Interviewer: An arginine stands at one end of this site, beyond a stretch of leucines and prolines. It belongs to the pentacotripeptide-repeat region of a PRORP domain-containing protein from grasses (Poaceae).

The target sequence: MPTLTPAFALLTVIRHHPLRPSPLPLATPLLGHLLSRRRAREAASVVRWLCRPDSPQRPDSATFAVAVAGLCRLEDPRNALAALREMAMDGIRISAKLRESVRDAMLQDARIEEAWALEAAMKQPDAGKLVELVQKLLEEWED

The starting 73-residue minibinder: DPSSESDEEFIKAIQMIAKASNSGNRKDFKEVRRYISSLPGISDEIKDKLKEALKFFKELIGDDDDDDFFEDQ

The predicted pose of the binder on its target:
Amino acid sequence: MPTLTPAFALLTVIRHHPLRPSPLPLATPLLGHLLSRRRAREAASVVRWLCRPDSPQRPDSATFAVAVAGLCRLEDPRNALAALREMAMDGIRISAKLRESVRDAMLQDARIEEAWALEAAMKQPDAGKLVELVQKLLEEWED
Amino acid sequence: DPSSESDEEFIKAIQMIAKASNSGNRKDFKEVRRYISSLPGISDEIKDKLKEALKFFKELIGDDDDDDFFEDQ
């Protein structure tokens, strides 16, 4: 299995490029391929890379949706929620289909109360409750 | 301005890698590799990084040598 080292080396060149080209044309197909190969941790690291403060462009709505849905499908709720928090912090609307994916992933993980609390928070027009709830869950999961 | 021209060439190379990765077409990967090799004003270090990323994407989509092409392509 190839490592991500060459891909991140290129993304790092993009990050420091003086014209500030968008990393999304490279990062989005990378993310999709990693998820299709069931490489959830590496897909999550691509999302984290895009969300760093020095990133020239954060994920767009489609890229976040693919990441969150894919990580849910791969049974990686911790990384899915981390991506969902970033999506919510950017004010990106969370579709009904994506809400169902998050809820179902939490139910599959036997986190019944969390699944329903997250679904209710994702339906609210203001993202503040969702961001707060996800942050609490991620902190509770830290080892 | 040679730095401005090489910036445009670098951005084009990135876009070509992304296009090849989305298509999965062996011909597109070969075209991108040739383009990267011929880039004027781009250091060998940067060309090597572009080629390594191109190889990574080719291997990631299941296209890591010519033997696999004959079944799907």
């Amino acid at each position: 299995m190839p490592t991500l080292t060459p891909a991140f080396a290129l993304l790092t060149v993009i990050r420091h490029h003086p014209l500030r080209p968008s990393p999304l044309p490279l990062a989005t197909p990378l993310l999709g391929h990693l998820l299709s190969r069931r490489r959830a941790r590496e897909a999550a690291s691509v999302v984290r890379w895009l969300c760093r403060p020095d990133s020239p462009q954060r994920p767009d709505s489609a890229t976040f949706a693919v990441a969150v849905a894919g990580l849910c499908r791969l049974e990686d709720p911790r990384n899915a929620l981390a991506a969902l928090r970033e999506m919510a912090m950017d004010g990106i609307r969370i579709s009904a289909k994506l809400r169902e994916s998050v809820r179902d992933a939490m139910l599959q993980d036997a986190r019944i109360e969390e699944a329903w609390a997250l679904e209710a928070a994702m339906k609210q027009p203001d993202a503040g409750k969702l961001v707060e709830l996800v942050q609490k869950l991620l902190e509770e999961w830290e080892d | 301005d040679p730095s401005s021209e090489s910036d445009e060439e670098f951005i084009k190379a990135i876009q070509m890698i992304a296009k090849a990765s989305n298509s999965g077409n062996r011909k597109d990967f070969k075209e991108v590799r040739r383009y990267i090799s011929s880039l004027p004003g781009i250091s060998d270090e940067i060309k090597d990084k572009l080629k390594e990323a191109l190889k990574f994407f080719k291997e990631l989509i299941g296209d890591d040598d010519d033997d696999d092409f004959f079944e799907d392509q």

Designer: The binder meets that largely nonpolar surface with its first and third helices. Every structure and binding effect here is computed, and none is measured.

Interviewer: If the binder acquires Leu50Tyr and Leu60Arg, which way does binding move?

Designer: Downward, most likely. In helix 3, Leu50 rests on target Leu10, while Leu60 touches target His33 and hydrogen-bonds through its backbone to target Arg37. The variant has no reliable pose, so neither edit can be singled out, and the starting design remains the current lead.

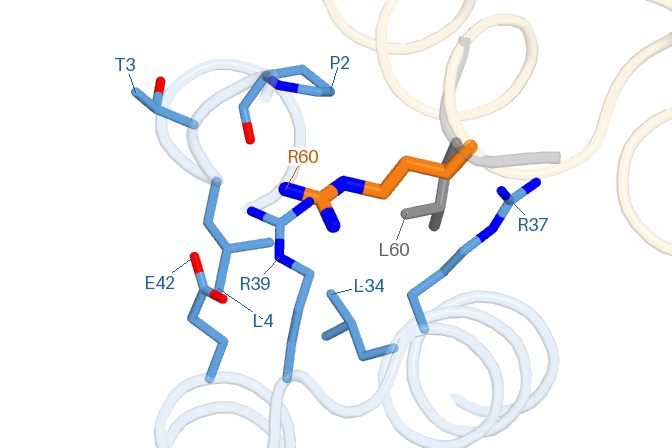
Leu60Arg overlaid on the earlier pose near target Leu34, Arg37 and Arg39, with the old side chain gray, the new one orange and target residues blue. Here and below, any dashes link polar atoms that lie close in one sampled model; the discussion ignores those that don't recur across predictions.

Interviewer: Does Ile11Leu weaken binding?

Designer: No, it is predicted to strengthen it greatly, and this becomes the current lead. Both side chains reach from helix 1 to the target's loop residues Leu19 and Pro21. Unchanged partners don't explain the gain, though leucine may fit them better or suit the helix more.

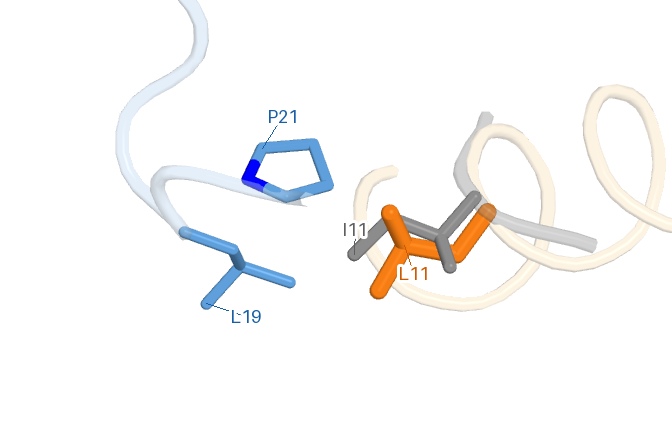
Ile11Leu beside target Leu19 and Pro21.

Interviewer: Say we engineer in Gln15Asn and Leu60Ala. Gain, loss or no real change?

Designer: A large predicted loss, with no dependable pose. Binder Gln15 has no lasting target contact, but Leu60 covers target His33 and Leu34. Alanine may be too short for that, although asparagine could also unsettle helix 1.

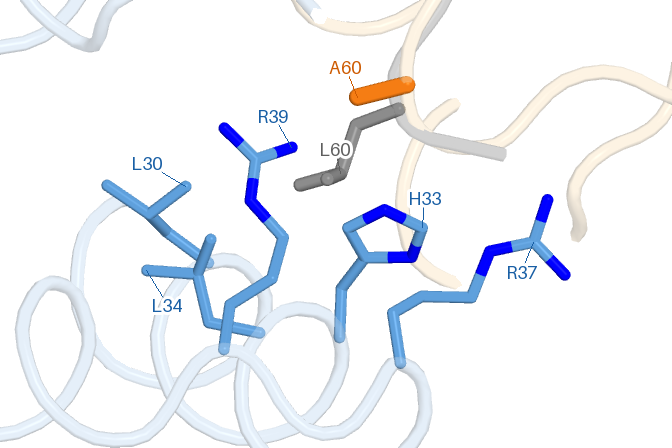
Leu60Ala near target His33, Leu34 and Arg37.

Interviewer: What happens with Phe10Tyr and Leu50Phe?

Designer: Predicted binding decreases sharply. Binder Phe10 spans target Leu10, Val13, Ile14 and His17, whereas tyrosine keeps only Val13 and His17. Phe50 still meets target Leu10, but binder Ile14 loses it. Either the added hydroxyl or the bulkier ring at 50 could disturb this nonpolar cluster.

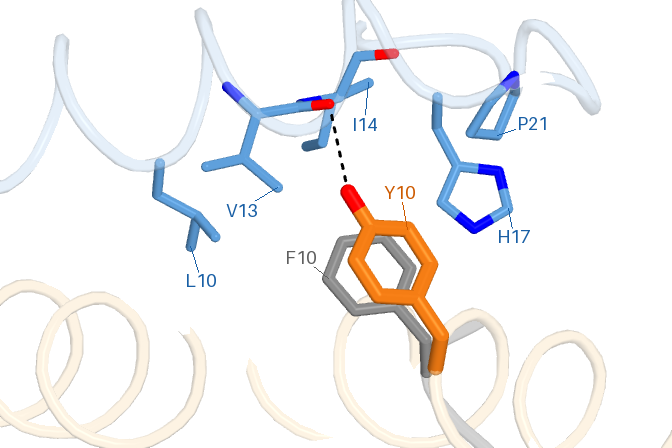
Phe10Tyr among target Leu10, Val13, Ile14 and His17.

Interviewer: Suppose the current lead acquires Ile14Leu. Which direction?

Designer: Downward, in the prediction. The binder's Ile14 touches target Leu10, Ile14 and Leu26. Leucine gives up Leu26, and binder Phe10 slips off target Ile14. The two side chains are the same size, so branching seems to matter.

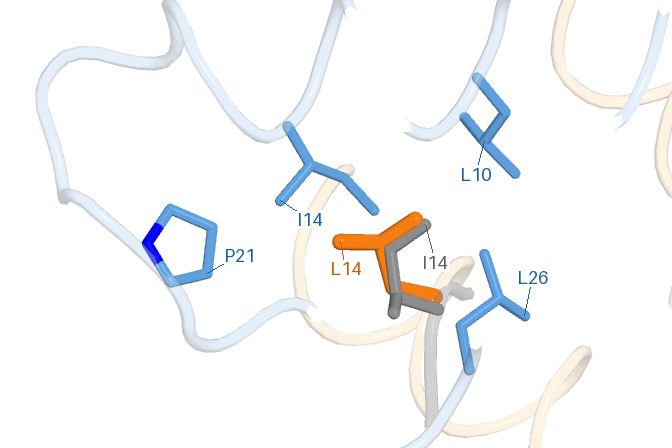
Ile14Leu near target Leu10, Ile14 and Leu26.

Interviewer: Do Glu8Gly and Leu11Glu weaken binding?

Designer: Yes, they are expected to. Binder Glu11 keeps target Pro21 but loses Leu19, which Gly8 only grazes where Glu8 made no stable contact. A charge probably suits this greasy loop poorly, and glycine may loosen the helix too.

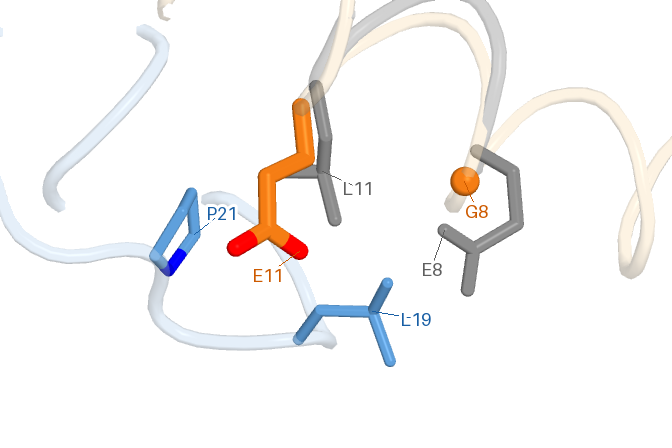
Leu11Glu and Glu8Gly beside target Leu19 and Pro21.

Interviewer: Say we add Glu52Pro and Ile61Val. Gain, loss or neither?

Designer: No real change is predicted, so the current lead stays. Both residues at binder position 52 merely brush target Pro6. Val61 keeps target His33 but lacks isoleucine's backbone hydrogen bond to Arg37, while binder Lys49 picks up target Ala9. These small shifts may offset each other.

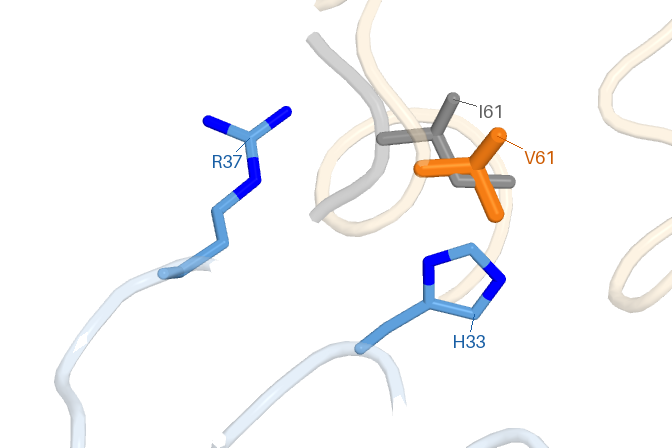
Ile61Val beside target His33 and Arg37.

Interviewer: What does Phe56Ala do to binding?

Designer: It decreases steeply in the model. This helix 3 ring covers target Leu4, Pro6, Ala7 and Leu30, and alanine retains only Pro6. Despite some new contacts nearby, helix 1 loses its hydrogen bonds to target His17 and His33, suggesting that the ring helps seat the whole binder.

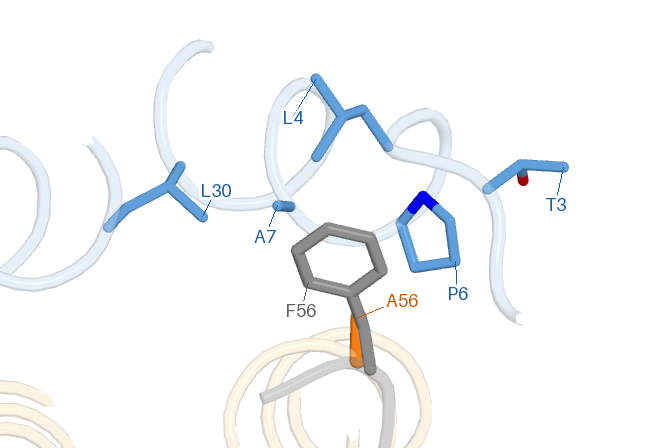
Phe56Ala among target Leu4, Pro6, Ala7 and Leu30.

Interviewer: With Gly24Pro, which way would binding go?

Designer: Far downward, most likely. Neither residue in this binder loop keeps contact with the target. Binder Ser21 loses target Pro29, although binder Asp64 gains a salt bridge to target Arg37. The contacts explain little; perhaps the loop needs a backbone shape that proline cannot adopt.

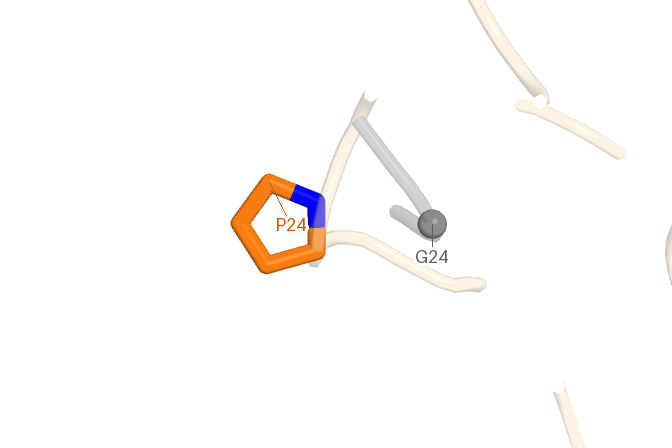
Gly24Pro, with no target residue close enough to draw.

Interviewer: Do Leu50Asn and Phe57Trp weaken binding?

Designer: Yes, severely by prediction, and no trustworthy pose emerges. In the current lead, Leu50 meets target Leu10, and Phe57 lies on target Leu26 and Leu30. A polar amide or an oversized ring could each disrupt that packing.

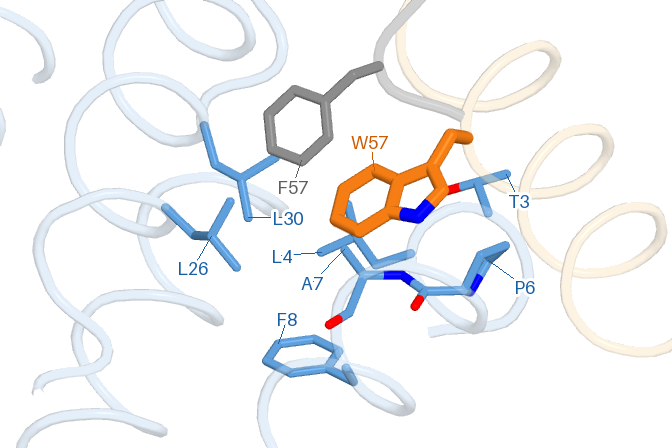
Phe57Trp overlaid on the earlier pose near target Ala7, Leu26 and Leu30.

Interviewer: Say we engineer in Gln15Ser and Phe57Tyr. Gain, loss or little change?

Designer: A heavy computed loss, again with an uncertain pose. Since binder Gln15 has no regular target partner, I suspect the hydroxyl added to a ring that faces two target leucines. Serine's effect on helix 1 can't be excluded.

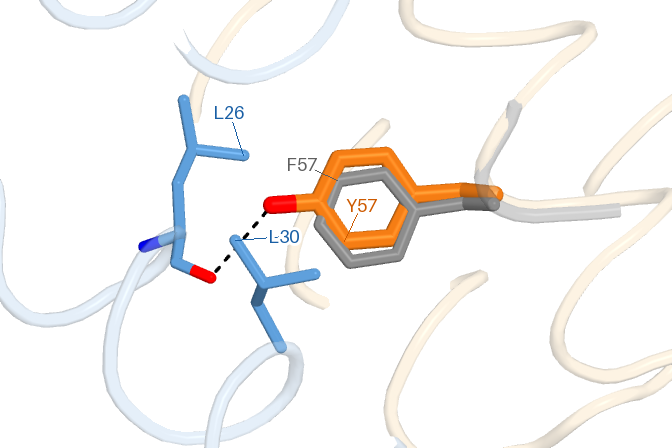
Phe57Tyr near target Leu26 and Leu30.

Interviewer: What happens on introducing Ser21Leu and Ile61Val?

Designer: Predicted binding increases, and both edits join Leu11 in the current lead. Binder Leu21 keeps serine's contact with target Pro29 and its backbone hydrogen bond to His33, and now packs against that histidine too. Val61 preserves the contacts with target His33 and Arg37. Elsewhere, binder Phe57 gains target Ala7 and Phe56 loses target Leu30. Leucine's extra nonpolar surface is a plausible cause, but that edit is not isolated.

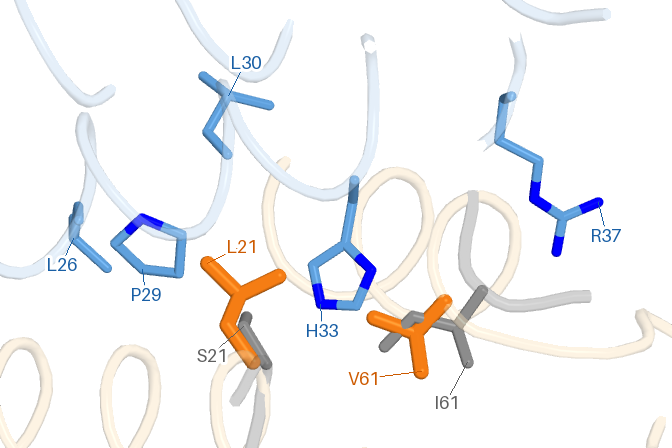
Ser21Leu and Ile61Val near target Pro29, His33 and Arg37.

Interviewer: If that design acquires Ile14Trp and Lys49Trp, where does binding move?

Designer: Well downward, the model says. Binder Trp14 adds target Pro23 and Leu26 to Leu10 and Ile14, while Trp49 loses lysine's faint touch on target Ala9 and Val13. Amid other shifts, binder Asp7, Ile46 and Leu50 lose target Leu19, Val13 and Leu10, respectively. The added bulk may lever the helices out of place.

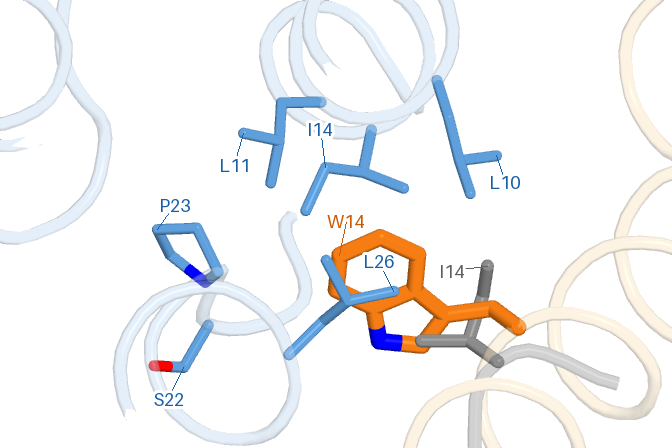
Ile14Trp near target Leu10, Ile14, Pro23 and Leu26.

Interviewer: Does Ala18Leu weaken binding?

Designer: Yes, a large drop is predicted. Either residue touches target Pro25, but with leucine, binder Ile17 loses target Leu26 and binder Asn22 loses target Pro29. Alanine's small size probably lets helix 1 sit close.

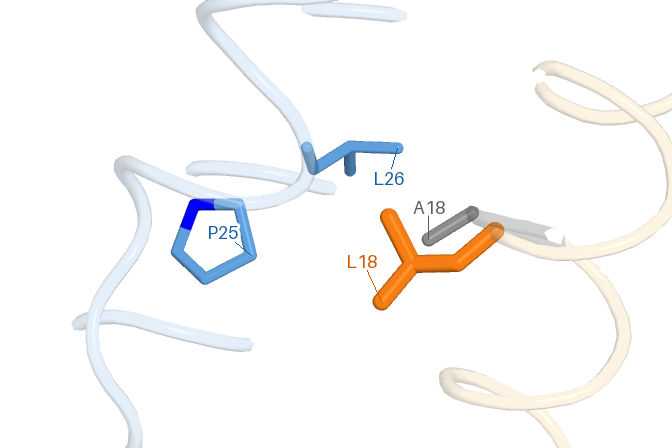
Ala18Leu beside target Pro25 and Leu26.

Interviewer: Say we make Asn22Ser. Gain, loss or neither?

Designer: No real change is expected, and the edit is not kept. Serine only skims target Pro29, where asparagine rests against it, and binder Ala18 gains target Leu26. That proline contact at the end of helix 1 seems to contribute little.

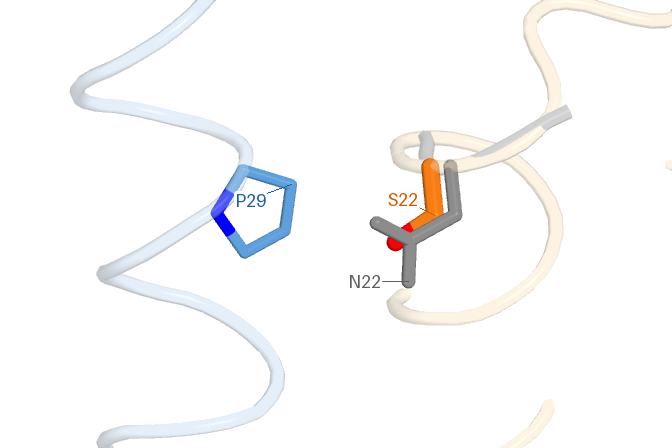
Asn22Ser beside target Pro29.

Interviewer: What happens with Phe56Pro and Phe57Met?

Designer: Computed binding decreases greatly. Binder Phe56 spreads across target Pro2, Thr3, Leu4, Pro6 and Ala7, and proline reaches only Pro6. Met57 holds target Ala7 but drops Leu30. New contacts with target Arg37 and Arg39 apparently cannot replace the two rings, and proline may also bend helix 3.

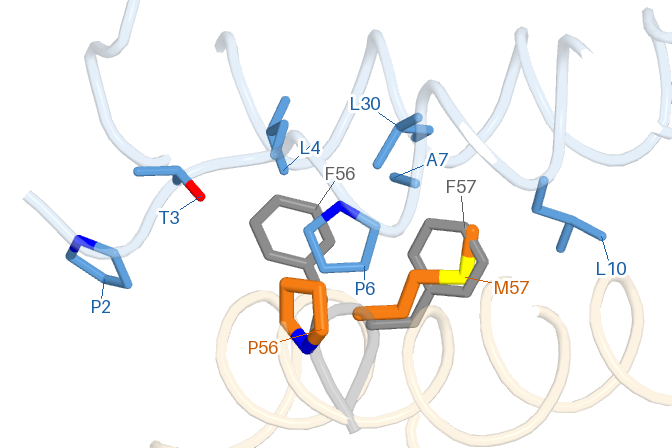
Phe56Pro and Phe57Met near target Leu4, Pro6, Ala7 and Leu30.

Interviewer: And if the current lead acquires Leu50Thr?

Designer: Predicted binding stays about flat, so leucine remains. Threonine still meets target Leu10. Binder Leu21 and Lys49 gain contacts, while Phe10 and Ile14 each lose one and Asp7 loses its hydrogen bond to target His17. A smaller, partly polar residue seems tolerable here.

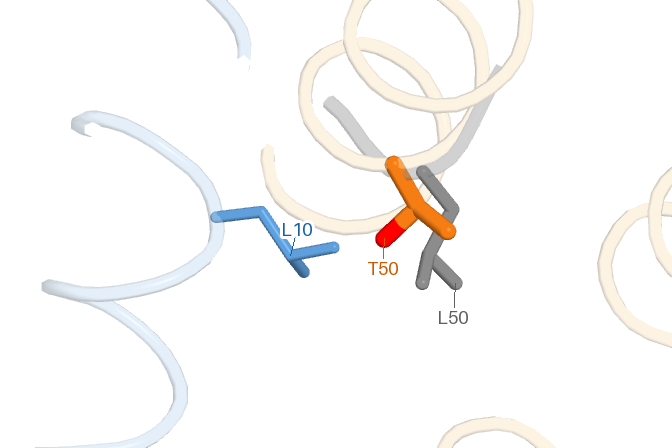
Leu50Thr beside target Leu10.

Interviewer: Which design comes out best overall?

Designer: The one carrying Ile11Leu, Ser21Leu and Ile61Val. It is predicted to bind far better than the start, with a confidently modelled interface.

Its sequence: DPSSESDEEFLKAIQMIAKALNSGNRKDFKEVRRYISSLPGISDEIKDKLKEALKFFKELVGDDDDDDFFEDQ

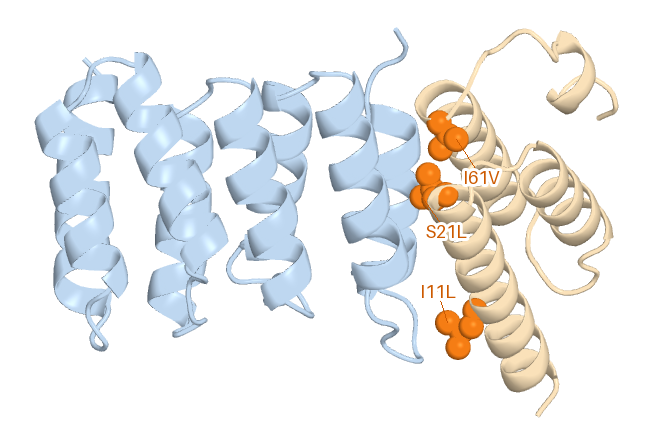
The final complex, with the target pale blue, the binder pale orange and the side chains that differ from the start as orange spheres.

Interviewer: What does this target want from a binder?

Designer: The predictions favor closely fitted nonpolar side chains on two helices. On binder helix 1, that means Phe10 and Ile14 against target Leu10 and Ile14, leucine at 11 against target Leu19 and Pro21, and a small alanine at 18 against target Pro25. Leucine at 21 probably helps by covering target Pro29 and His33.

On helix 3, they favor the broad ring of Phe56 over the target's first residues, and probably Phe57 against target Leu30. Binder Leu60 and Val61 cover target His33 while their backbone hydrogen-bonds to Arg37. Positions 22, 50 and 52 allow some latitude.

They argue against shrinking binder residue 56, putting leucine at 14 or 18, or placing proline at 24. Paired edits also cast doubt on charge at 11 or 60, tyrosine at 10 or 57, and larger rings at 14, 50 or 57.